Scientist: The target is a bacterial CTP pyrophosphohydrolase.

Target sequence: MIFVALAILEQDGRFLMQLRDDIPTILYPGVWGLFGGHLEAGESPEIGLKRELKEEINYEAPSLRYFRSYNDDNLSRYLYHVPLTVELEKLVQTEGQDLALLPPDAIRQGEYYSQKINQTRPLGKIHRQILLDFIELEL

Starting minibinder: MANLSPEERERYVARIRERNLPALREALRQIEEGVPPDLSELRAYFAGMTRKQVKEILYNLFPEVFTPEQIQEIVQSLPPRN

A model of the two together, with the target as the first chain:
């Protein structure tokens, strides 16, 4: 069983997502996805998510609120709401092609324009559904 | 890359899996013995990637083959790439 923790990074009803690198050997190449990653051995989801946010975008999450878990046969996903309390320009992205705050309409449409690569790219299906669920239940 | 069909991607992934599995097993054996692992071929393959990208690749290529601890040990043995 593989464990990941993922952040619903939210600011004023918009959701921070990354445009993932287009590398064929990673999961979900070249689509918009949430921030987070695989938990280390013995690591709680909360500690792991804070570590991943620091590593990926240099963000010190002030709080995390458990939302839901989403599970497949081999993968368990812990989802947390995380307030984004800084301006986008303060974030330092270490991997991925772009990052952006997506409005709910983009989540519903399932695609978003990337300024950095000058292309529209889809959202990852699972991460899109997670955000749709969050919007319905919490907004 | 945007042009790979699902079948072409799966064949590409299978080749990378077969190519790298023996080197990963040997590196883990060396780590368990307390000797510095020879990761030279793996470093060349993963050149230019971050530790997070390498970790994601290993999880995707080798589901349930290696433990999270083993994957972390391999990743920690690679040079920093951020």
């Amino acid at each position: 069983m593989i464990f990941v923790a993922l952040a619903i990074l939210e600011q004023d009803g918009r959701f921070l997502m990354q445009l993932r690198d287009d590398i064929p050997t990673i999961l979900y190449p070249g689509v918009w996805g949430l921030f987070g990653g695989h938990l280390e051995a013995g690591e709680s989801p909360e500690i792991g998510l804070k570590r991943e946010l620091k590593e990926e975008i240099n963000y010190e999450a002030p709080s995390l609120r458990y939302f839901r878990s989403y599970n497949d046969d081999n993968l368990s996903r812990y989802l947390y709401h995380v307030p984004l309390t800084v301006e986008l320009e303060k974030l330092v992205q270490t991997e991925g092609q772009d990052l952006a705050l997506l409005p709910p309409d983009a989540i519903r449409q399932g695609e978003y324009y990337s300024q950095k690569i000058n292309q529209t790219r889809p959202l990852g299906k699972i991460h899109r559904q997670i955000l749709l669920d969050f919007i319905e239940l919490e907004l | 890359m945007a042009n790979l069909s699902p079948e072409e991607r799966e064949r590409y992934v299978a080749r990378i899996r077969e190519r790298n599995l023996p080197a990963l097993r040997e590196a883990l054996r060396q780590i368990e013995e307390g000797v510095p692992p020879d990761l030279s071929e793996l470093r060349a393959y993963f050149a230019g990637m971050t530790r997070k990208q390498v970790k994601e690749i290993l999880y995707n290529l080798f589901p349930e083959v290696f433990t999270p601890e083993q994957i972390q040990e391999i990743v920690q043995s690679l040079p920093p790439r951020n």

All structures and binding outcomes here are computed, not measured.

The first mutant is M1P+A2P, in the binder's opening loop, where M1 rests against target D22 and A2 grazes it. What happens?

Colleague: Predicted binding is improved, and this becomes the current lead. P1 brushes target P24, P2 has no lasting contact, and binder E69 gains one with target A41. The prolines may stiffen the terminus, but neither can be credited alone.

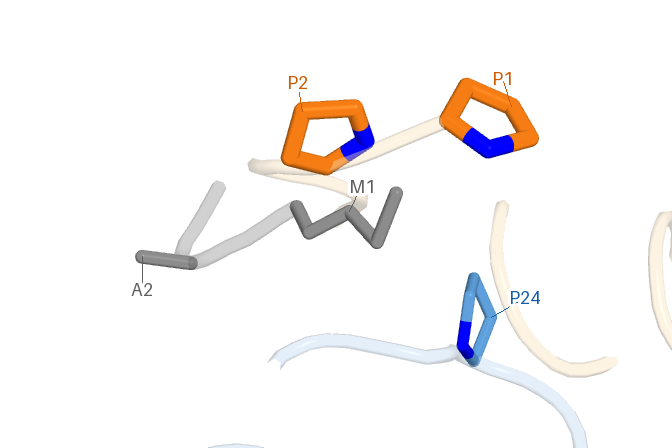
M1P+A2P near target P24, with the old binder laid onto the new pose, old side chains in gray, new ones in orange and the target in blue. Throughout, dashed lines are the polar contacts of just the one model drawn; only those that persist from model to model count as bonds in the text.

Scientist: Binder R9, in helix 1, hydrogen-bonds to the backbone of target P24 and I26 and lies against P24 and P29. Binder L61, in helix 3, touches target T25. What about R9M+L61I?

Colleague: It comes out behind in the prediction, with no reliable placement from which to read contacts. Methionine cannot make arginine's side-chain hydrogen bonds, a plausible cause, though L61I may contribute.

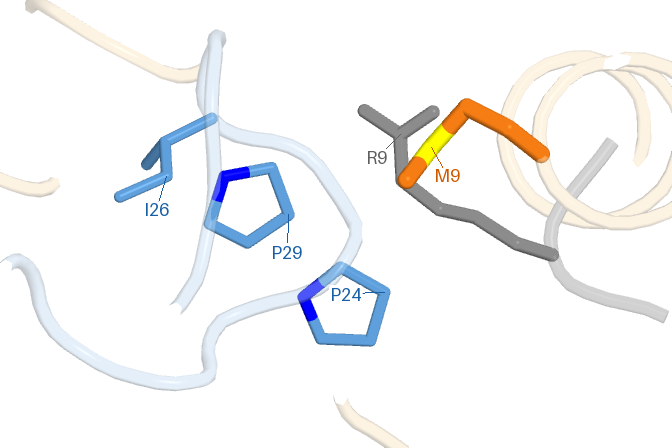
R9M laid onto the earlier design's pose, with target P24, I26 and P29.

Scientist: How does I16E+Y45N fare? Binder I16, in helix 1, sits against target T25, while binder Y45, in helix 2, has no stable contact with the target.

Colleague: The pair comes out ahead in the prediction and joins the current lead. E16 still meets target T25, and N45 stays out of contact. Binder I57 trades target I26 for I23, and binder N60 picks up target I26. That repacking might help, but the contacts don't show which substitution matters.

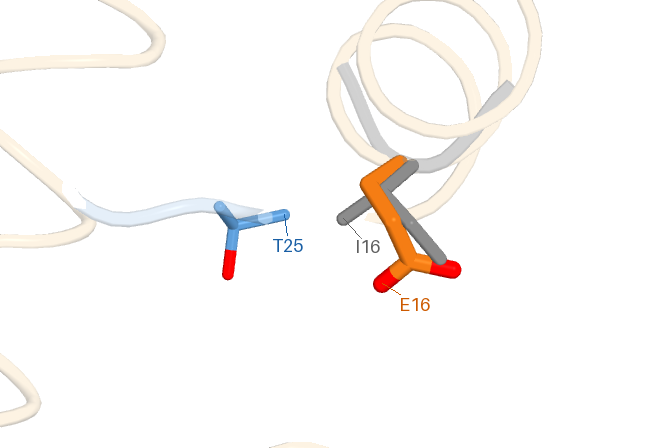
I16E beside target T25.

Scientist: Binder L4, in the opening loop, leans on target P24. What does L4H do?

Colleague: Predicted binding is reduced. H4 only skims that proline, although binder I57 regains target I26. Leucine probably makes a better nonpolar partner for the proline ring than the more polar histidine.

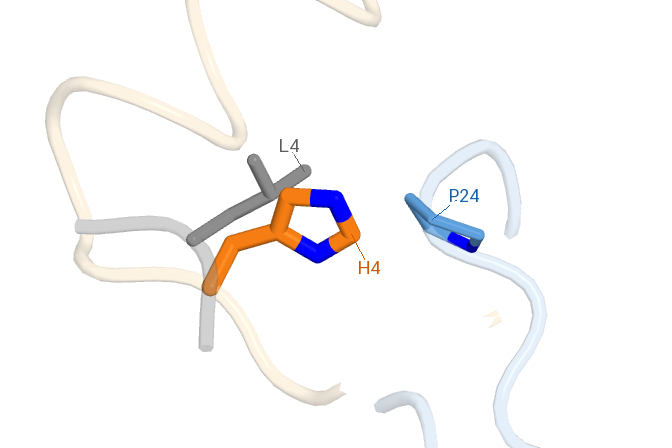
L4H beside target P24.

Scientist: In helix 3, binder N60 hydrogen-bonds to the backbone of target T25 and touches I26 and L27. And N60Y?

Colleague: It improves predicted binding and is carried forward. Y60 gives up the hydrogen bond and lies against target T25, I26 and L27, while binder V13 loosens from target T25. Covering this largely hydrophobic stretch of loop with an aromatic ring seems to be worth more than the lost bond.

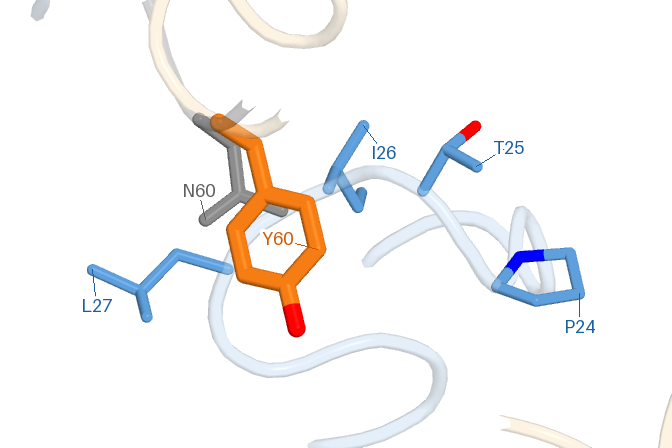
N60Y with target P24, T25, I26 and L27.

Scientist: Binder Y12, in helix 1, lies against target P24 and T25. What follows from Y12G?

Colleague: The mutant comes out far behind in the prediction. G12 has no lasting contact, and the binder shifts. Its M49 reaches target T25 and I26, and its Q53 reaches I26, but its L4 leaves target P24 and its R9 loses the backbone hydrogen bonds. The tyrosine probably helps seat helix 1, and glycine may also destabilize that helix.

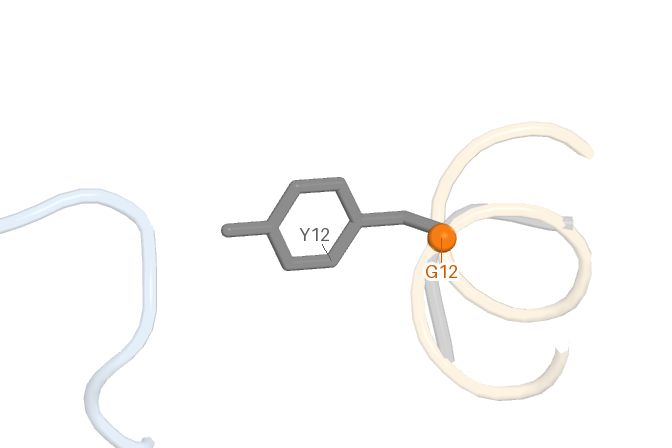
Y12G, with the old binder laid onto the new pose and no target residue near enough to draw.

Scientist: What about V13A? In the current lead, this helix 1 valine only brushes target P24 and T25.

Colleague: Predicted binding is reduced. A13 keeps just a faint touch on target T25, even as binder P2 gains target R121 and binder E56 gains target I26. The contacts explain little here; valine's bulk may support the neighbouring side chains.

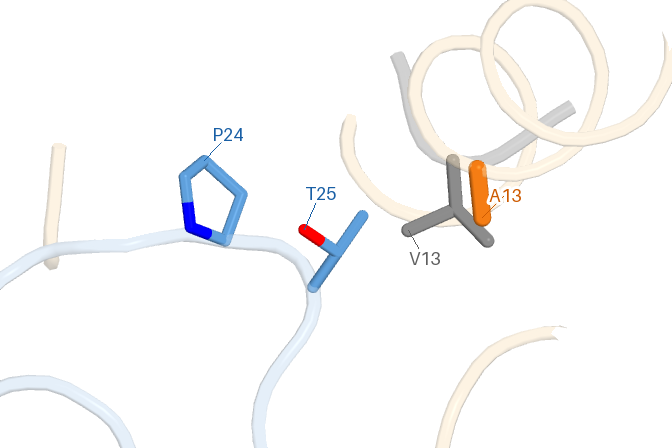
V13A with target P24 and T25.

Scientist: Binder R9 still bonds to the backbone of target P24 and I26 and rests on P29. How does R9Q compare?

Colleague: It falls far behind in the prediction. Q9 touches target P24 and keeps the bond to its backbone, but loses I26 and P29. Arginine's length and multiple hydrogen-bond donors apparently let it bridge backbone carbonyls that glutamine cannot span.

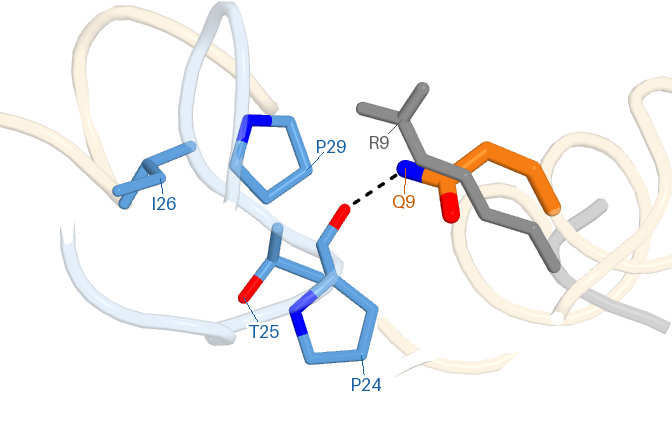
R9Q with target P24, T25, I26 and P29.

Scientist: Binder Q53, in helix 3, hydrogen-bonds to target D21 and touches I23. What is the result of Q53I?

Colleague: Predicted binding is improved, so I53 enters the current lead. The bond to target D21 goes, and the isoleucine fits against target I23 and E95. A branched hydrocarbon probably suits the space between that isoleucine and the nonpolar part of the glutamate.

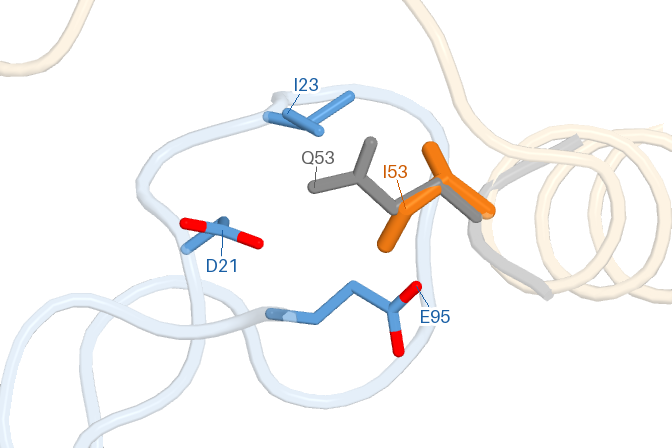
Q53I with target D21, I23 and E95.

Scientist: On the same helix, binder Y59 contacts target I2 and H38. Where does Y59S land?

Colleague: Behind the current lead in the prediction. S59 makes no persistent contact, probably because serine is too short to reach the strand residues that the ring covers. Elsewhere, binder Q72 stops resting on target E40, and binder E56 nears the like-charged target E95, although binder K55 moves away from target R51.

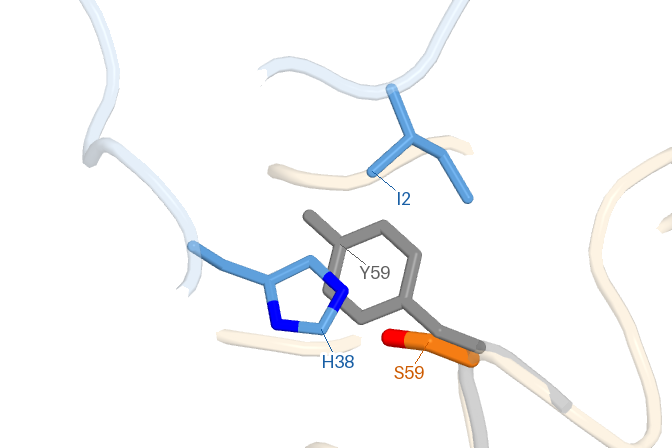
Y59S with target I2 and H38.

Scientist: Binder E56, in helix 3, forms a salt bridge with target R20 and touches I26. Binder P63, in the following loop, grazes target I2 and N74. What does E56V+P63N give?

Colleague: Predicted binding is greatly reduced. V56 keeps target I26 but cannot pair with R20, and N63 only skims target I2. The lost salt bridge is the likeliest cause, though removing the proline could also loosen the binder's loop, and the two effects aren't separated.

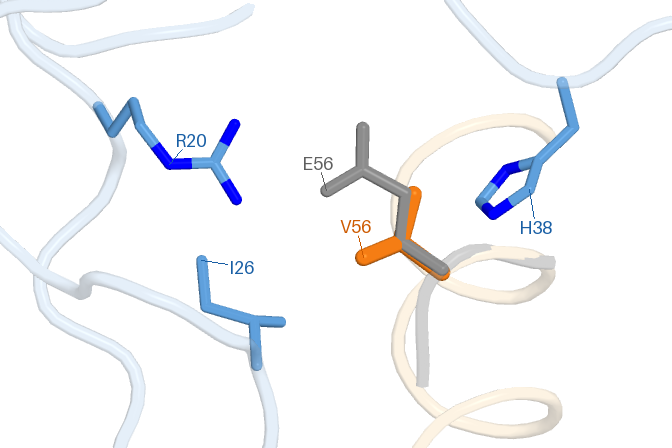
E56V with target R20, I26 and H38.

Scientist: In the current lead, P2 rests on target D22, and I53 on target I23 and E95. What happens with P2A+I53E?

Colleague: This pair comes out far behind in the prediction. A2 makes a backbone hydrogen bond to target D22. E53 retains target I23 but loses E95 and puts its negative charge near D21. Repulsion in this acidic neighbourhood is a reasonable explanation, with the share due to P2A unknown.

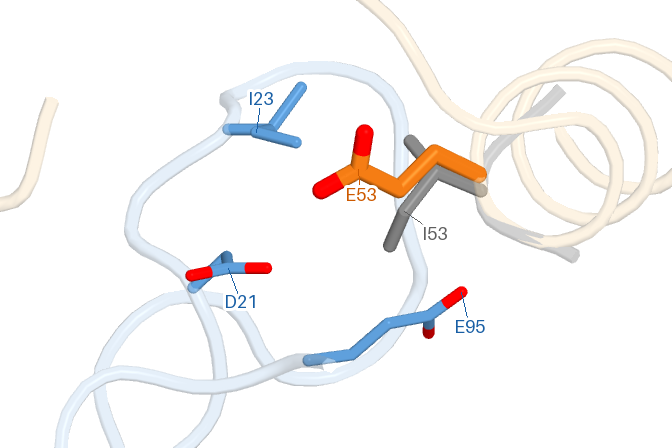
I53E with target D21, I23 and E95.

Scientist: Binder Q72, in helix 4, touches target E40 and hydrogen-bonds to the backbone of A41. And Q72T?

Colleague: Predicted binding is essentially unchanged, and the current lead keeps Q72. T72 hydrogen-bonds to target E40, which also gains a salt bridge with binder K55. These may offset the lost bond to target A41.

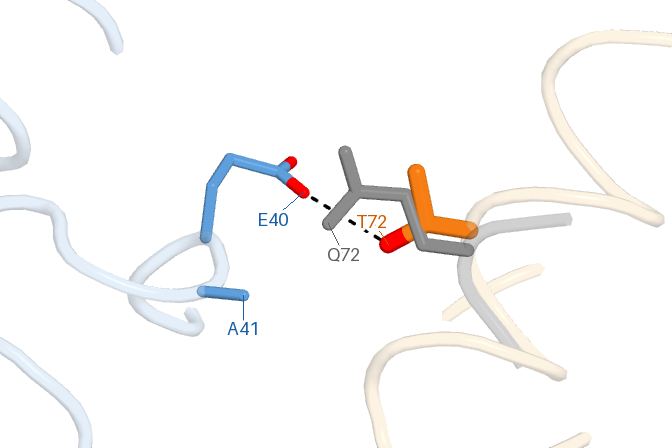
Q72T with target E40 and A41.

Scientist: How about R9L, at the binder arginine that bonds to the backbone of target P24 and I26 and meets P29?

Colleague: Predicted binding is sharply reduced, and the binder has no dependable placement, so its new contacts are unknown. Leucine's side chain donates no hydrogen bonds, which suggests that hydrophobic bulk cannot replace the arginine's polar grip.

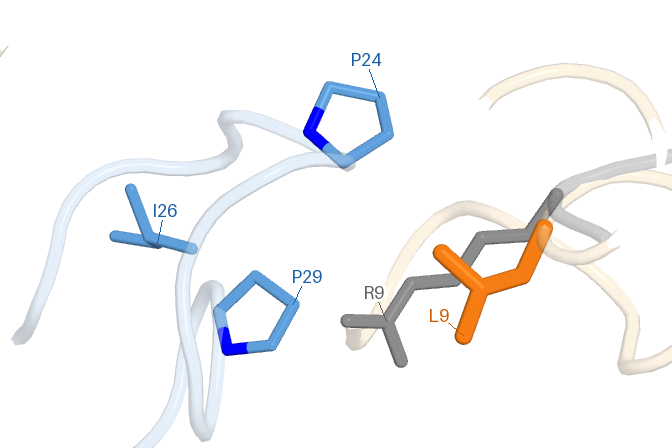
R9L laid onto the earlier design's pose, with target P24, I26 and P29.

Scientist: Binder L4 still sits against target P24. What does L4A do?

Colleague: It comes out behind in the prediction. A4 loses regular contact with the target, while binder Q72 gains a hydrogen bond to target E40. As with histidine, poorer coverage of the target proline probably accounts for it.

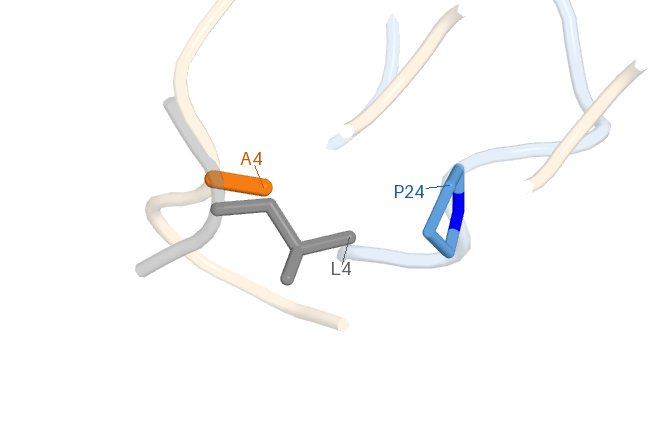
L4A beside target P24.

Scientist: L4F+R9I changes both the binder leucine on target P24 and the arginine that engages target P24, I26 and P29. How does it fare?

Colleague: The prediction puts it far behind. F4 spreads over target D22, P24 and P29, and binder N3 gains a hydrogen bond to target D22, but I9 only grazes target P24. Given the single substitutions at binder position 9, losing arginine probably dominates. Whether phenylalanine would help alone remains open.

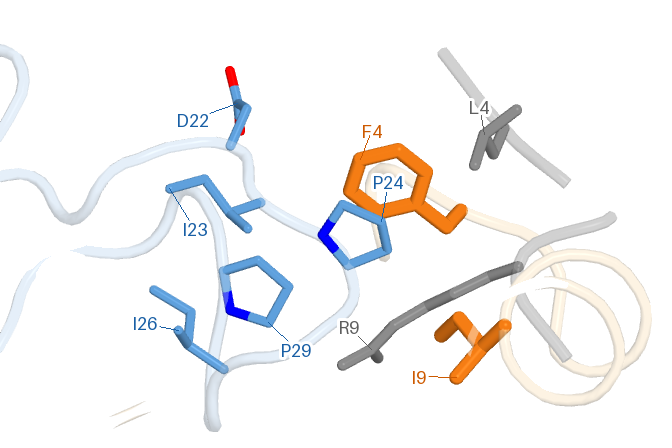
L4F+R9I with target D22, I23, P24, I26 and P29.

Scientist: Binder K52, in helix 3, forms salt bridges with target E52 and E56, bonds to the backbone of target G36, and rests against target E56 and E95. What about R9S+K52H, which also changes the arginine bonded to target P24 and I26?

Colleague: Predicted binding is reduced. S9 just brushes target P24. H52 hydrogen-bonds to target E52, E56 and E95 but loses the salt bridges and the G36 bond, and binder E56 comes close to the target's own E56. A mostly neutral histidine may suit this acidic cluster less than lysine, but its effect isn't isolated. The contacts don't explain why the drop is smaller than with R9Q or R9L.

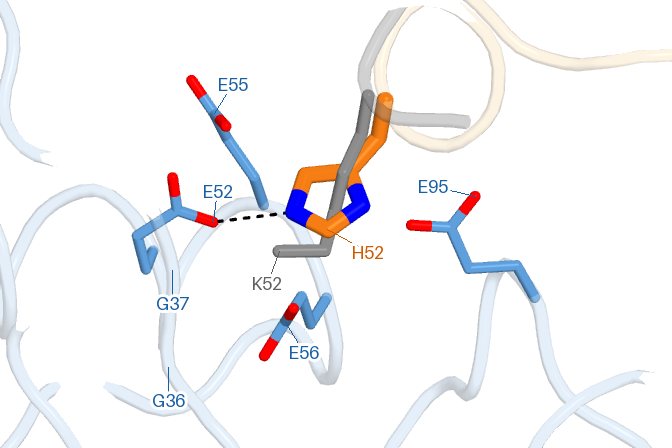
K52H with target G36, G37, E52, E55, E56 and E95.

Scientist: Which design is best overall?

Colleague: The one carrying M1P+A2P+I16E+Y45N+Q53I+N60Y. It comes out far ahead of the starting design in the prediction, with a confidently modelled interface.

Final sequence: PPNLSPEERERYVARERERNLPALREALRQIEEGVPPDLSELRANFAGMTRKIVKEILYYLFPEVFTPEQIQEIVQSLPPRN

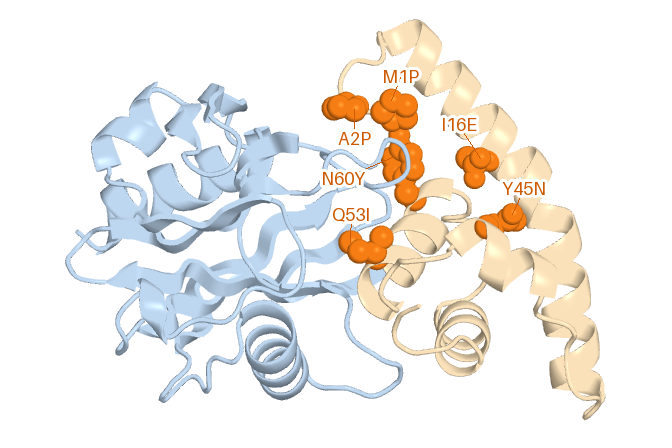
The whole final complex, with the target in pale blue, the binder in pale orange and side chains that differ from the start as orange spheres.

Scientist: What does this target want from a binder?

Colleague: The predictions favor a close grip on the target loop from I23 to P29. On the binder, that means arginine at 9 to bridge the loop's backbone, tyrosines at 12 and 60 to cover it, leucine at 4 against target P24, and isoleucine at 53 against target I23. Valine is preferred to alanine at 13.

Beyond that loop, they favor the ring of binder Y59 against target I2 and H38. They also appear to favor complementary charges, with binder E56 facing target R20 and binder K52 among the target's glutamates, though both inferences rest on paired substitutions. Binder position 72 accepts either glutamine or threonine.

The changes to avoid on the binder are replacing R9, shrinking L4, Y12 or Y59, and probably breaking the salt bridges or placing an acid at 53 beside target D21.